User: The target is cell division protein ZapA from Arcicella.

Target sequence: MDKKIPCNIIVGTEAFSLSAANELEEEIVRKSAKLINEKMQHYQQKNGIKSTQRLLALAALDFVMSNLKFDLQHTDLQESVFDKVVELEKMIDHITTEFQ

Starting nanobody, numbered sequentially along the chain: QVQLVESGGGLAKPGGSLRLSCVATGTAVSINDVGWYRQAPGKDRELVAEIFASGLAIYADSVKGRFTISRDDAKNAVYLQMSDLKSEDTAVYYCNIDDWGGNRYSTLPDSYWGQGTRVTVSS

Predicted structure:
Amino acid sequence: MDKKIPCNIIVGTEAFSLSAANELEEEIVRKSAKLINEKMQHYQQKNGIKSTQRLLALAALDFVMSNLKFDLQHTDLQESVFDKVVELEKMIDHITTEFQ
Amino acid sequence: QVQLVESGGGLAKPGGSLRLSCVATGTAVSINDVGWYRQAPGKDRELVAEIFASGLAIYADSVKGRFTISRDDAKNAVYLQMSDLKSEDTAVYYCNIDDWGGNRYSTLPDSYWGQGTRVTVSS
Repeated sequence: MDKKIPCNIIVGTEAFSLSAANELEEEIVRKSAKLINEKMQHYQQKNGIKSTQRLLALAALDFVMSNLKFDLQHTDLQESVFDKVVELEKMIDHITTEFQ
Repeated sequence: QVQLVESGGGLAKPGGSLRLSCVATGTAVSINDVGWYRQAPGKDRELVAEIFASGLAIYADSVKGRFTISRDDAKNAVYLQMSDLKSEDTAVYYCNIDDWGGNRYSTLPDSYWGQGTRVTVSS
């Protein structure tokens, strides 16, 4: 059996004792905690928000909104590529019809 | 290039009202965190009001119930309606935009500031 890696992190004021399946998952968990804490620190230092609950809510909202915006941009790109493929297929059909 | 231009400052009496305006170019107020900060002589700059990209607005405790922040996406502008002004509100008021960019994991925004507009409240 593969050995699990102990991973102790702090998010805001909350401590978590987790186990990671491998070094990559350990790194992702640690980086996730770091990103949340840094975003919370930004809001605390700039906006003067002192409530940990509000800091966590703002951080979560921002990361989720950023992720959804990324997903929408990805979907728009897929639709644009699809439209170009359809356009190319029409051009190919036209050319093949002209040579028959 | 982002530019922020504040206006609407001036002299007011205690209990009076002023409306500050900030017009942005080079970025959109609708997709960024935007707000008003103030700095009195000899003091650090402090938050007055912020509208996050989500539409959530927050206020400093000292201005809650007296000031209202709003934005107009069509004019690309941010406003601060100031009512029941007090001498303690005397400061230079700065418009701010925090642009998080396209990086969905960013924890440090590009921060843009206007030159400021002066508000003086005196009897």

Reply: All structures and outcomes here are computed, with each swap's effect judged from a predicted complex rather than measured.

User: What happens with R to Y at position 104 and S to R at 106, in the nanobody's CDR3?

Reply: The mutant ranks about level with the start, which remains the running best. Neither has a reliably predicted placement on the target, so there are no contacts to compare.

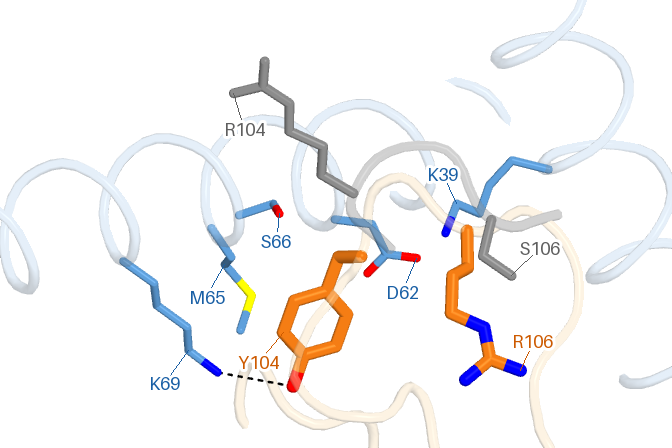
The swaps at 104 and 106 near target K39, D62 and S66, with old side chains gray, new ones orange and target residues blue. Dashes in these pictures mark polar contacts in a single prediction; the text counts only contacts that most of the models share.

User: What about A to S at position 53 and I to Y at 58 in CDR2, with Y to W at 105 and P to T at 109?

Reply: That is a predicted loss. The placement stays uncertain, so contacts offer no explanation.

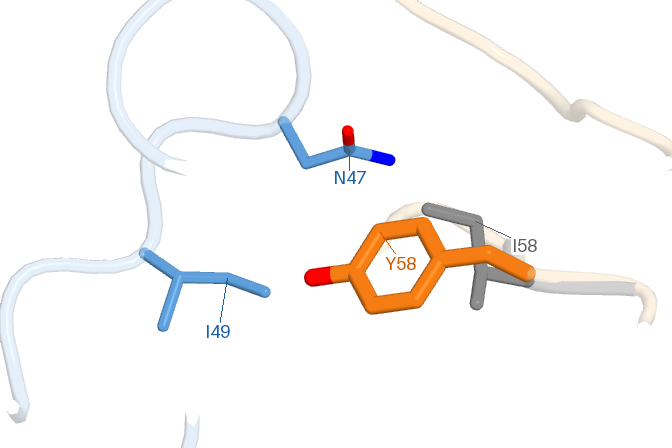
I to Y at position 58, with target N47 and I49.

User: And E to Y at position 50 with F to M at 52, both in CDR2?

Reply: The ranking is essentially unchanged, and the start stays. Without a dependable pose, this says little about either position.

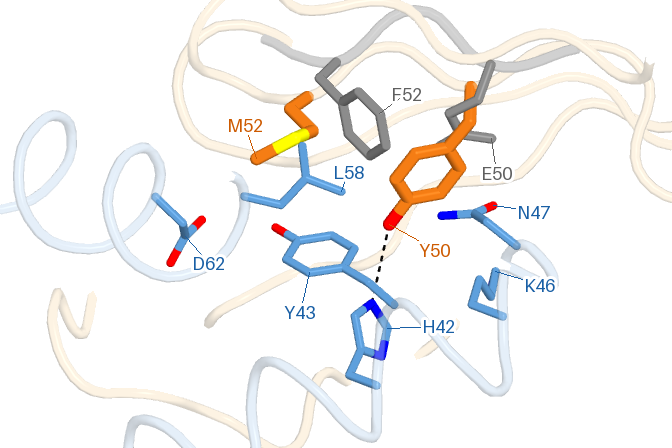
The swaps at 50 and 52, with target Y43, K46, N47 and L58.

User: How do D to S at position 98 and P to I at 109 fare?

Reply: They score below the start. CDR3 loses a charge and a rigid proline, but the docking is too uncertain to say which matters.

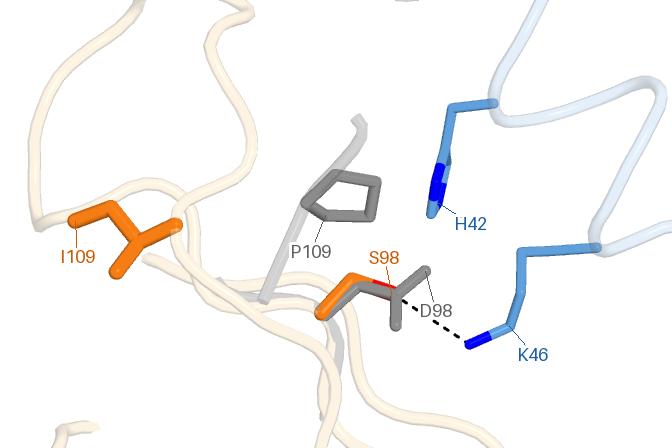
The swaps at 98 and 109, with target H42 and K46.

User: Suppose CDR3 takes N to V at position 96, W to Y at 100, T to W at 107 and P to H at 109.

Reply: This mutant ranks worse. Again no clear binding mode emerges to explain why.

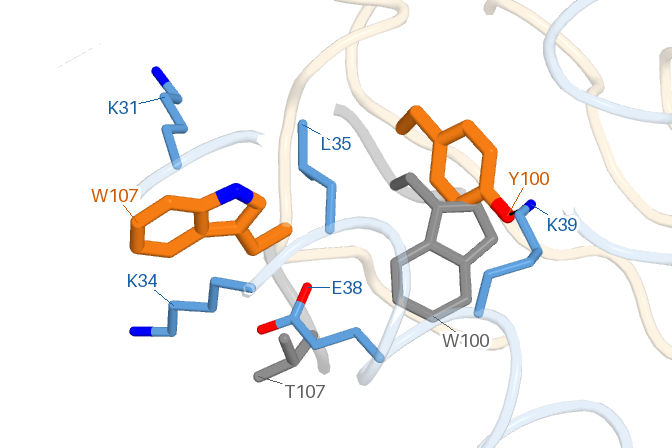
The swaps at 100 and 107, with target K34, L35, E38 and K39.

User: What about I to T at position 31 in CDR1 and L to K at 108 in CDR3?

Reply: It is a large predicted gain, and becomes the running best. A credible pose now appears, yet T31 only grazes target K69 and K108 has no consistent partner. Trading two greasy side chains for polar ones may favor this placement indirectly, but their contacts do not explain the gain.

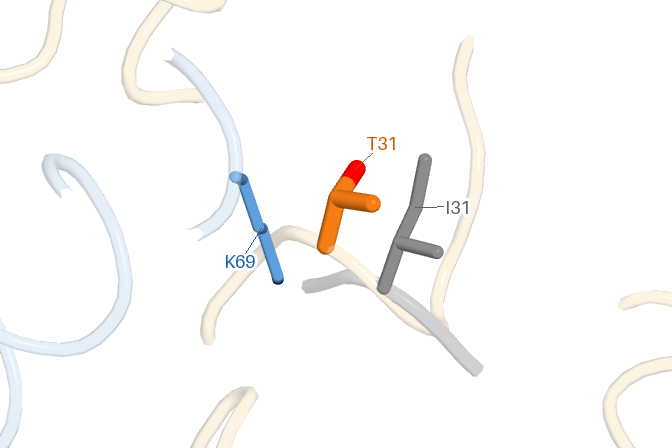
I to T at position 31, with target K69.

User: From there, what of E to L at position 50, Y to N at 105, S to G at 106 and P to L at 109?

Reply: The mutant scores below the running best. Binder E50 gives up its hydrogen bond to target N47, and L50 rests on target Y43 instead. The Y105 contacts with target L35 and N67 vanish, as does the backbone bond from 106 to target K39, while L109 still meets target H42. The whole pose shifts, so the cost cannot be pinned on one swap.

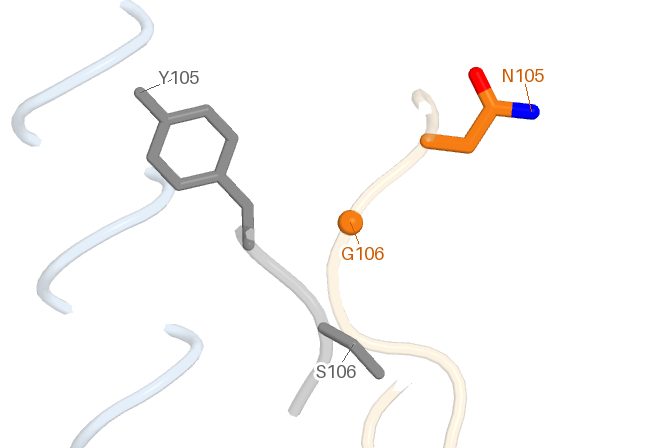
The swaps at 105 and 106, with no target residue near enough to draw.

User: And W to Y at position 100 with P to V at 109?

Reply: A large predicted loss follows. Binder W100 lies against target K39 and H42, and P109 also against H42, whereas the mutant has no trustworthy pose. The broad tryptophan ring, the proline's stiffness or both may hold CDR3 on this helix.

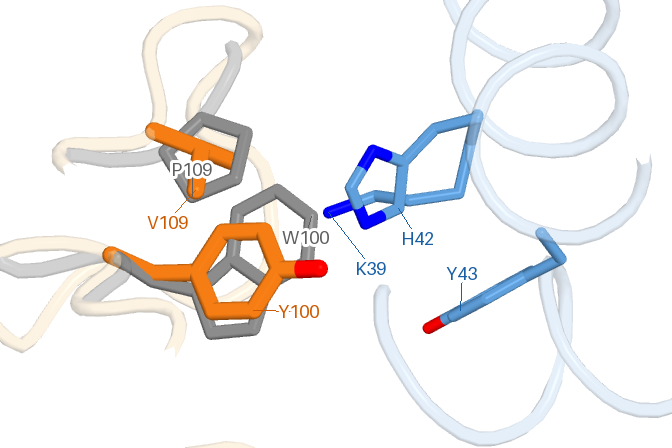
The swaps at 100 and 109, with target K39, H42 and Y43.

User: What does A to R at position 53 do alone?

Reply: It ranks better and is carried forward. Alanine only brushes target M65, while arginine reaches far enough to form a salt bridge with target D62 and a hydrogen bond to target S66. These apparently outweigh its nearness to the like charge of target K39.

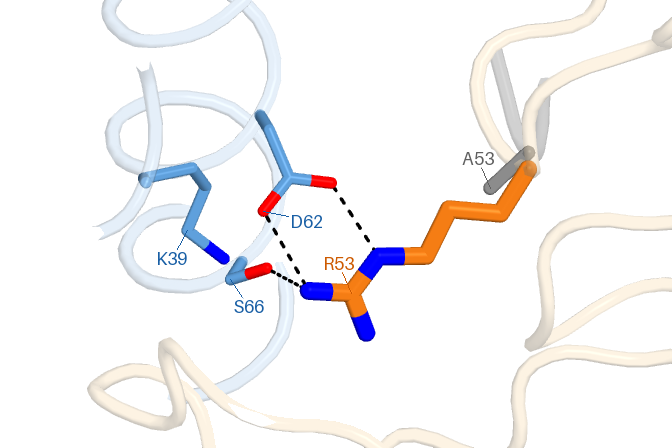
A to R at position 53, with target K39, D62 and S66.

User: Next, A to S at position 28, S to T at 54, A to I at 57 and S to E at 106?

Reply: Together they give a predicted gain and a new running best. Binder T54, with its extra methyl, adds target D62 to the L61 and M65 that serine touches. Positions 28 and 57 make no lasting contact, and 106 keeps its backbone bond to target K39. Elsewhere, binder W100 picks up target Y43 and T107 picks up target F63, though E50 loses its bond to target N47. Fuller packing may be the reason, but no swap earns the credit alone.

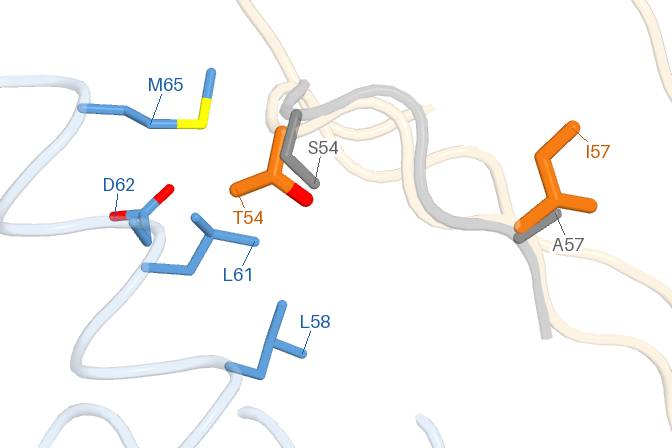
The swaps at 54 and 57, with target L58, L61, D62 and M65.

User: How about D to V at position 33, in CDR1?

Reply: It scores far below the running best. That is striking, because D33 only skims target Y43 and valine makes no regular contact. Binder E50 gains bonds to target K46 and N47, but D98 loses its hydrogen bond to target H42, and F52 and T54 lose some packing. The aspartate may help position the surrounding loops.

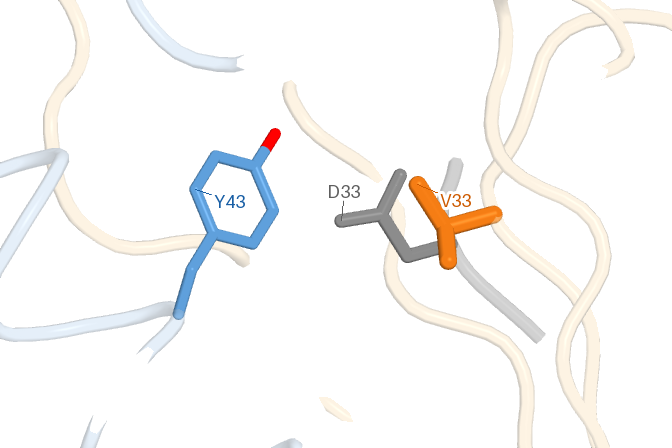
D to V at position 33, with target Y43.

User: What about R to G at position 53, T to S at 54, W to F at 100 and R to P at 104?

Reply: This ranks far worse. The binder loses the R53 salt bridge, F100 scarcely reaches target K39, and P104 abandons the patch of target S66, N67 and F70 that arginine covers. New hydrogen bonds to target D62 and K69 from the altered CDR2 seem poor compensation for shrinking several large side chains.

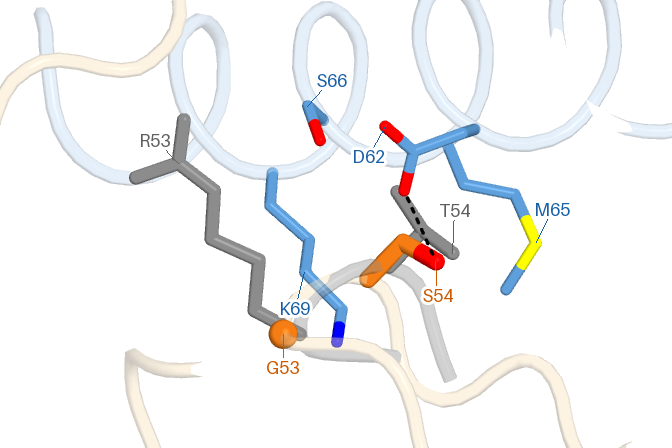
The swaps at 53 and 54, with target D62, M65, S66 and K69.

User: And R to L at position 53, W to M at 100, R to E at 104 and T to Q at 107?

Reply: The predicted loss is large, and no reliable pose remains. Besides the contacts of R53, W100 and R104, the mutant gives up binder T107, which nestles among target L35, E38, K39 and F63 and hydrogen-bonds to E38. Any of these changes could contribute.

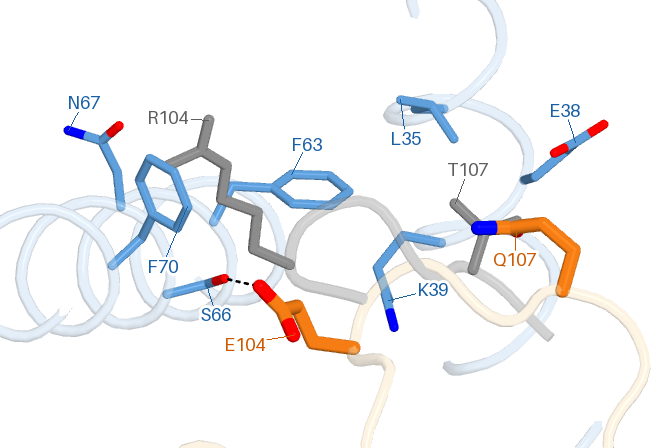
The swaps at 104 and 107, with target L35, E38, F63, N67 and F70.

User: What happens with I to M at position 58 and D to H at 98?

Reply: The pair ranks worse. Binder M58 keeps target I49 and adds N47. However, D98 forms a hydrogen bond to target H42 and a salt bridge with target K46, and histidine merely leans on them. Binder N96 also loses its bond to K46, so a weakened polar network is a likely cause.

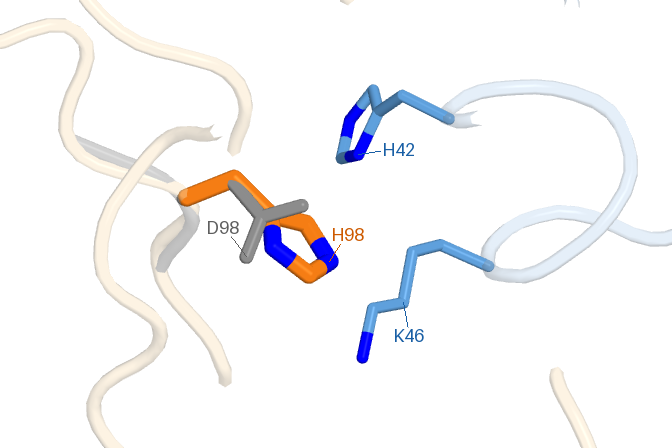
D to H at position 98, with target H42 and K46.

User: How about F to E at position 52 and T to V at 107?

Reply: They score far below the running best, with no dependable placement. Binder F52 sits among target Y43, N47, I49 and L58, a largely nonpolar patch that probably suits a charge poorly. Valine keeps threonine's shape but lacks a hydroxyl to offer target E38. Either could be responsible.

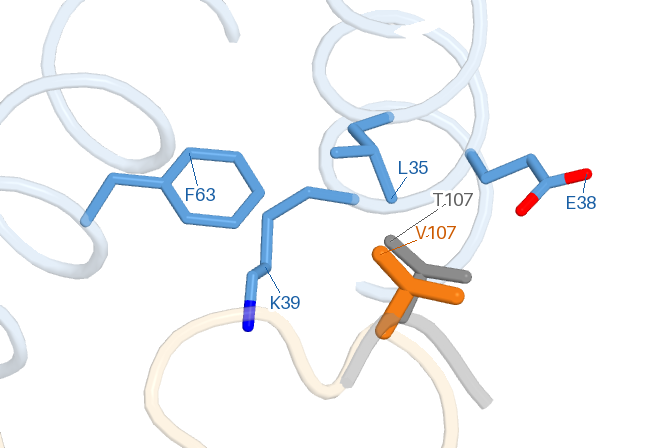
T to V at position 107, with target L35, E38, K39 and F63.

User: What of E to D at position 50, I to V at 58, D to P at 98 and S to I at 111?

Reply: That brings a large predicted loss, and the pose becomes uncertain. In the running best, E50 and S111 touch the target only lightly, and I58 rests on target I49. Proline at 98 is a plausible culprit, since it removes the charge facing target K46 and constrains the backbone, but it is not isolated.

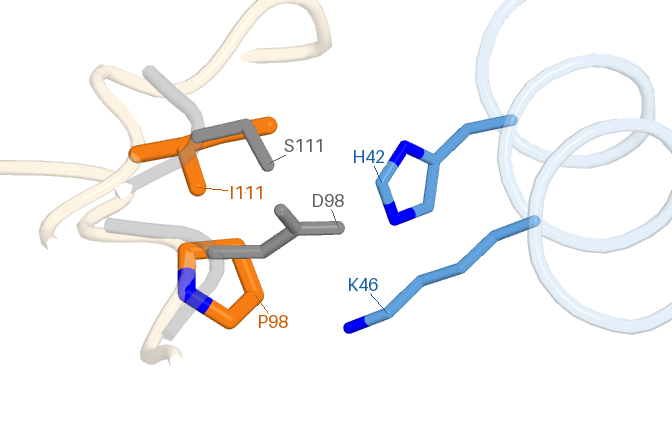
The swaps at 98 and 111, with target H42 and K46.

User: And I to A at position 58 with R to H at 104?

Reply: The mutant ranks far worse. Alanine no longer reaches target I49, while histidine still meets target S66, N67 and F70. Binder L56, W100 and Y105 lose contacts with target L58, Y43 and N67 respectively, suggesting a loosening across both loops.

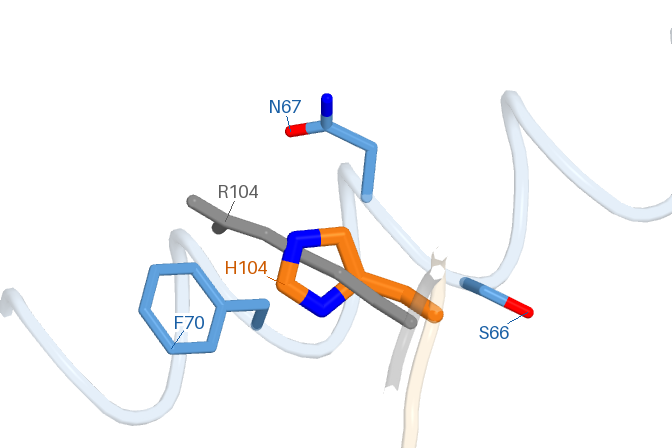
R to H at position 104, with target S66, N67 and F70.

User: What does S to V at position 111 do?

Reply: It scores about even, so the running best keeps serine. Both side chains just brush target K46, and added hydrogen bonds from binder Y37 and E50 bring no clear benefit.

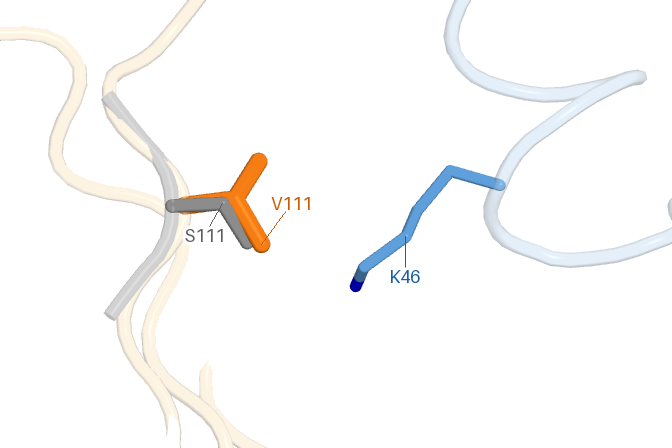
S to V at position 111, with target K46.

User: What about R to S at position 53, T to S at 54, E to S at 106 and K to N at 108?

Reply: The result is a large predicted loss. Binder S53 and S54 both miss target D62, and N108 drops lysine's faint touch on target E38, although the backbone bond from 106 to target K39 survives. Losing the R53 salt bridge probably contributes, but the size of the drop may involve the other swaps.

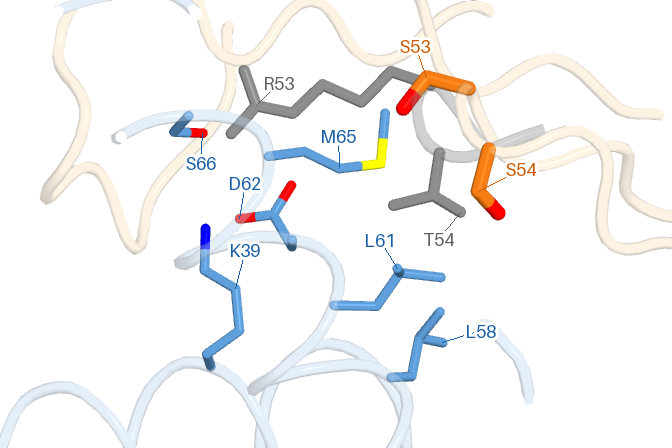
The swaps at 53 and 54, with target K39, L61, D62, M65 and S66.

User: Which design is best overall?

Reply: The one carrying S28, T31, R53, T54, I57, E106 and K108. It ranks far better than the start, with a moderately confident predicted interface.

Its sequence is: QVQLVESGGGLAKPGGSLRLSCVATGTSVSTNDVGWYRQAPGKDRELVAEIFRTGLIIYADSVKGRFTISRDDAKNAVYLQMSDLKSEDTAVYYCNIDDWGGNRYETKPDSYWGQGTRVTVSS

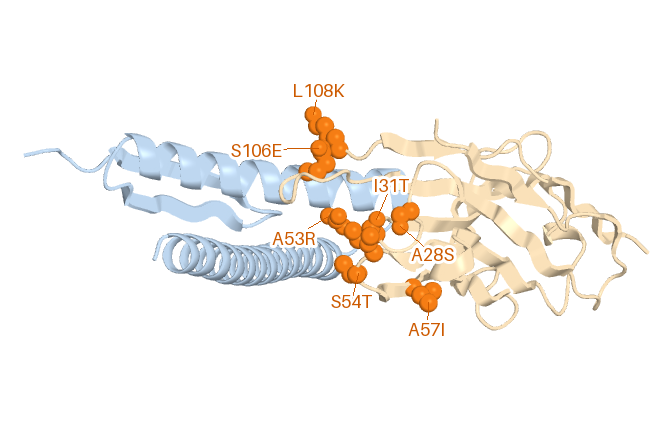
The whole final complex, with the target pale blue, the binder pale orange and side chains that differ from the start as orange spheres.

User: So what does this target want from a binder?

Reply: The predictions favor covering its helices with both packing and matched charges. In CDR2, that means a long, positive R53 facing target D62 and S66, T54 against target L61 and M65, and nonpolar F52 and I58 around target I49.

In CDR3, they favor an acidic D98 at target H42 and K46, a broad W100 across target K39, H42 and Y43, and a small, hydroxyl-bearing T107 at target E38. Binder R104 and Y105 supply bulk around target N67, P109 rests on target H42, and framework Y37 bonds to target K46 and N47.

They argue against shrinking these side chains, removing those charges or putting valine at 33, and for keeping the polar T31 and K108 despite their sparse contacts. Only positions 33, 53 and 111 are changed singly, so the other preferences are inferences from combined swaps and modelled contacts.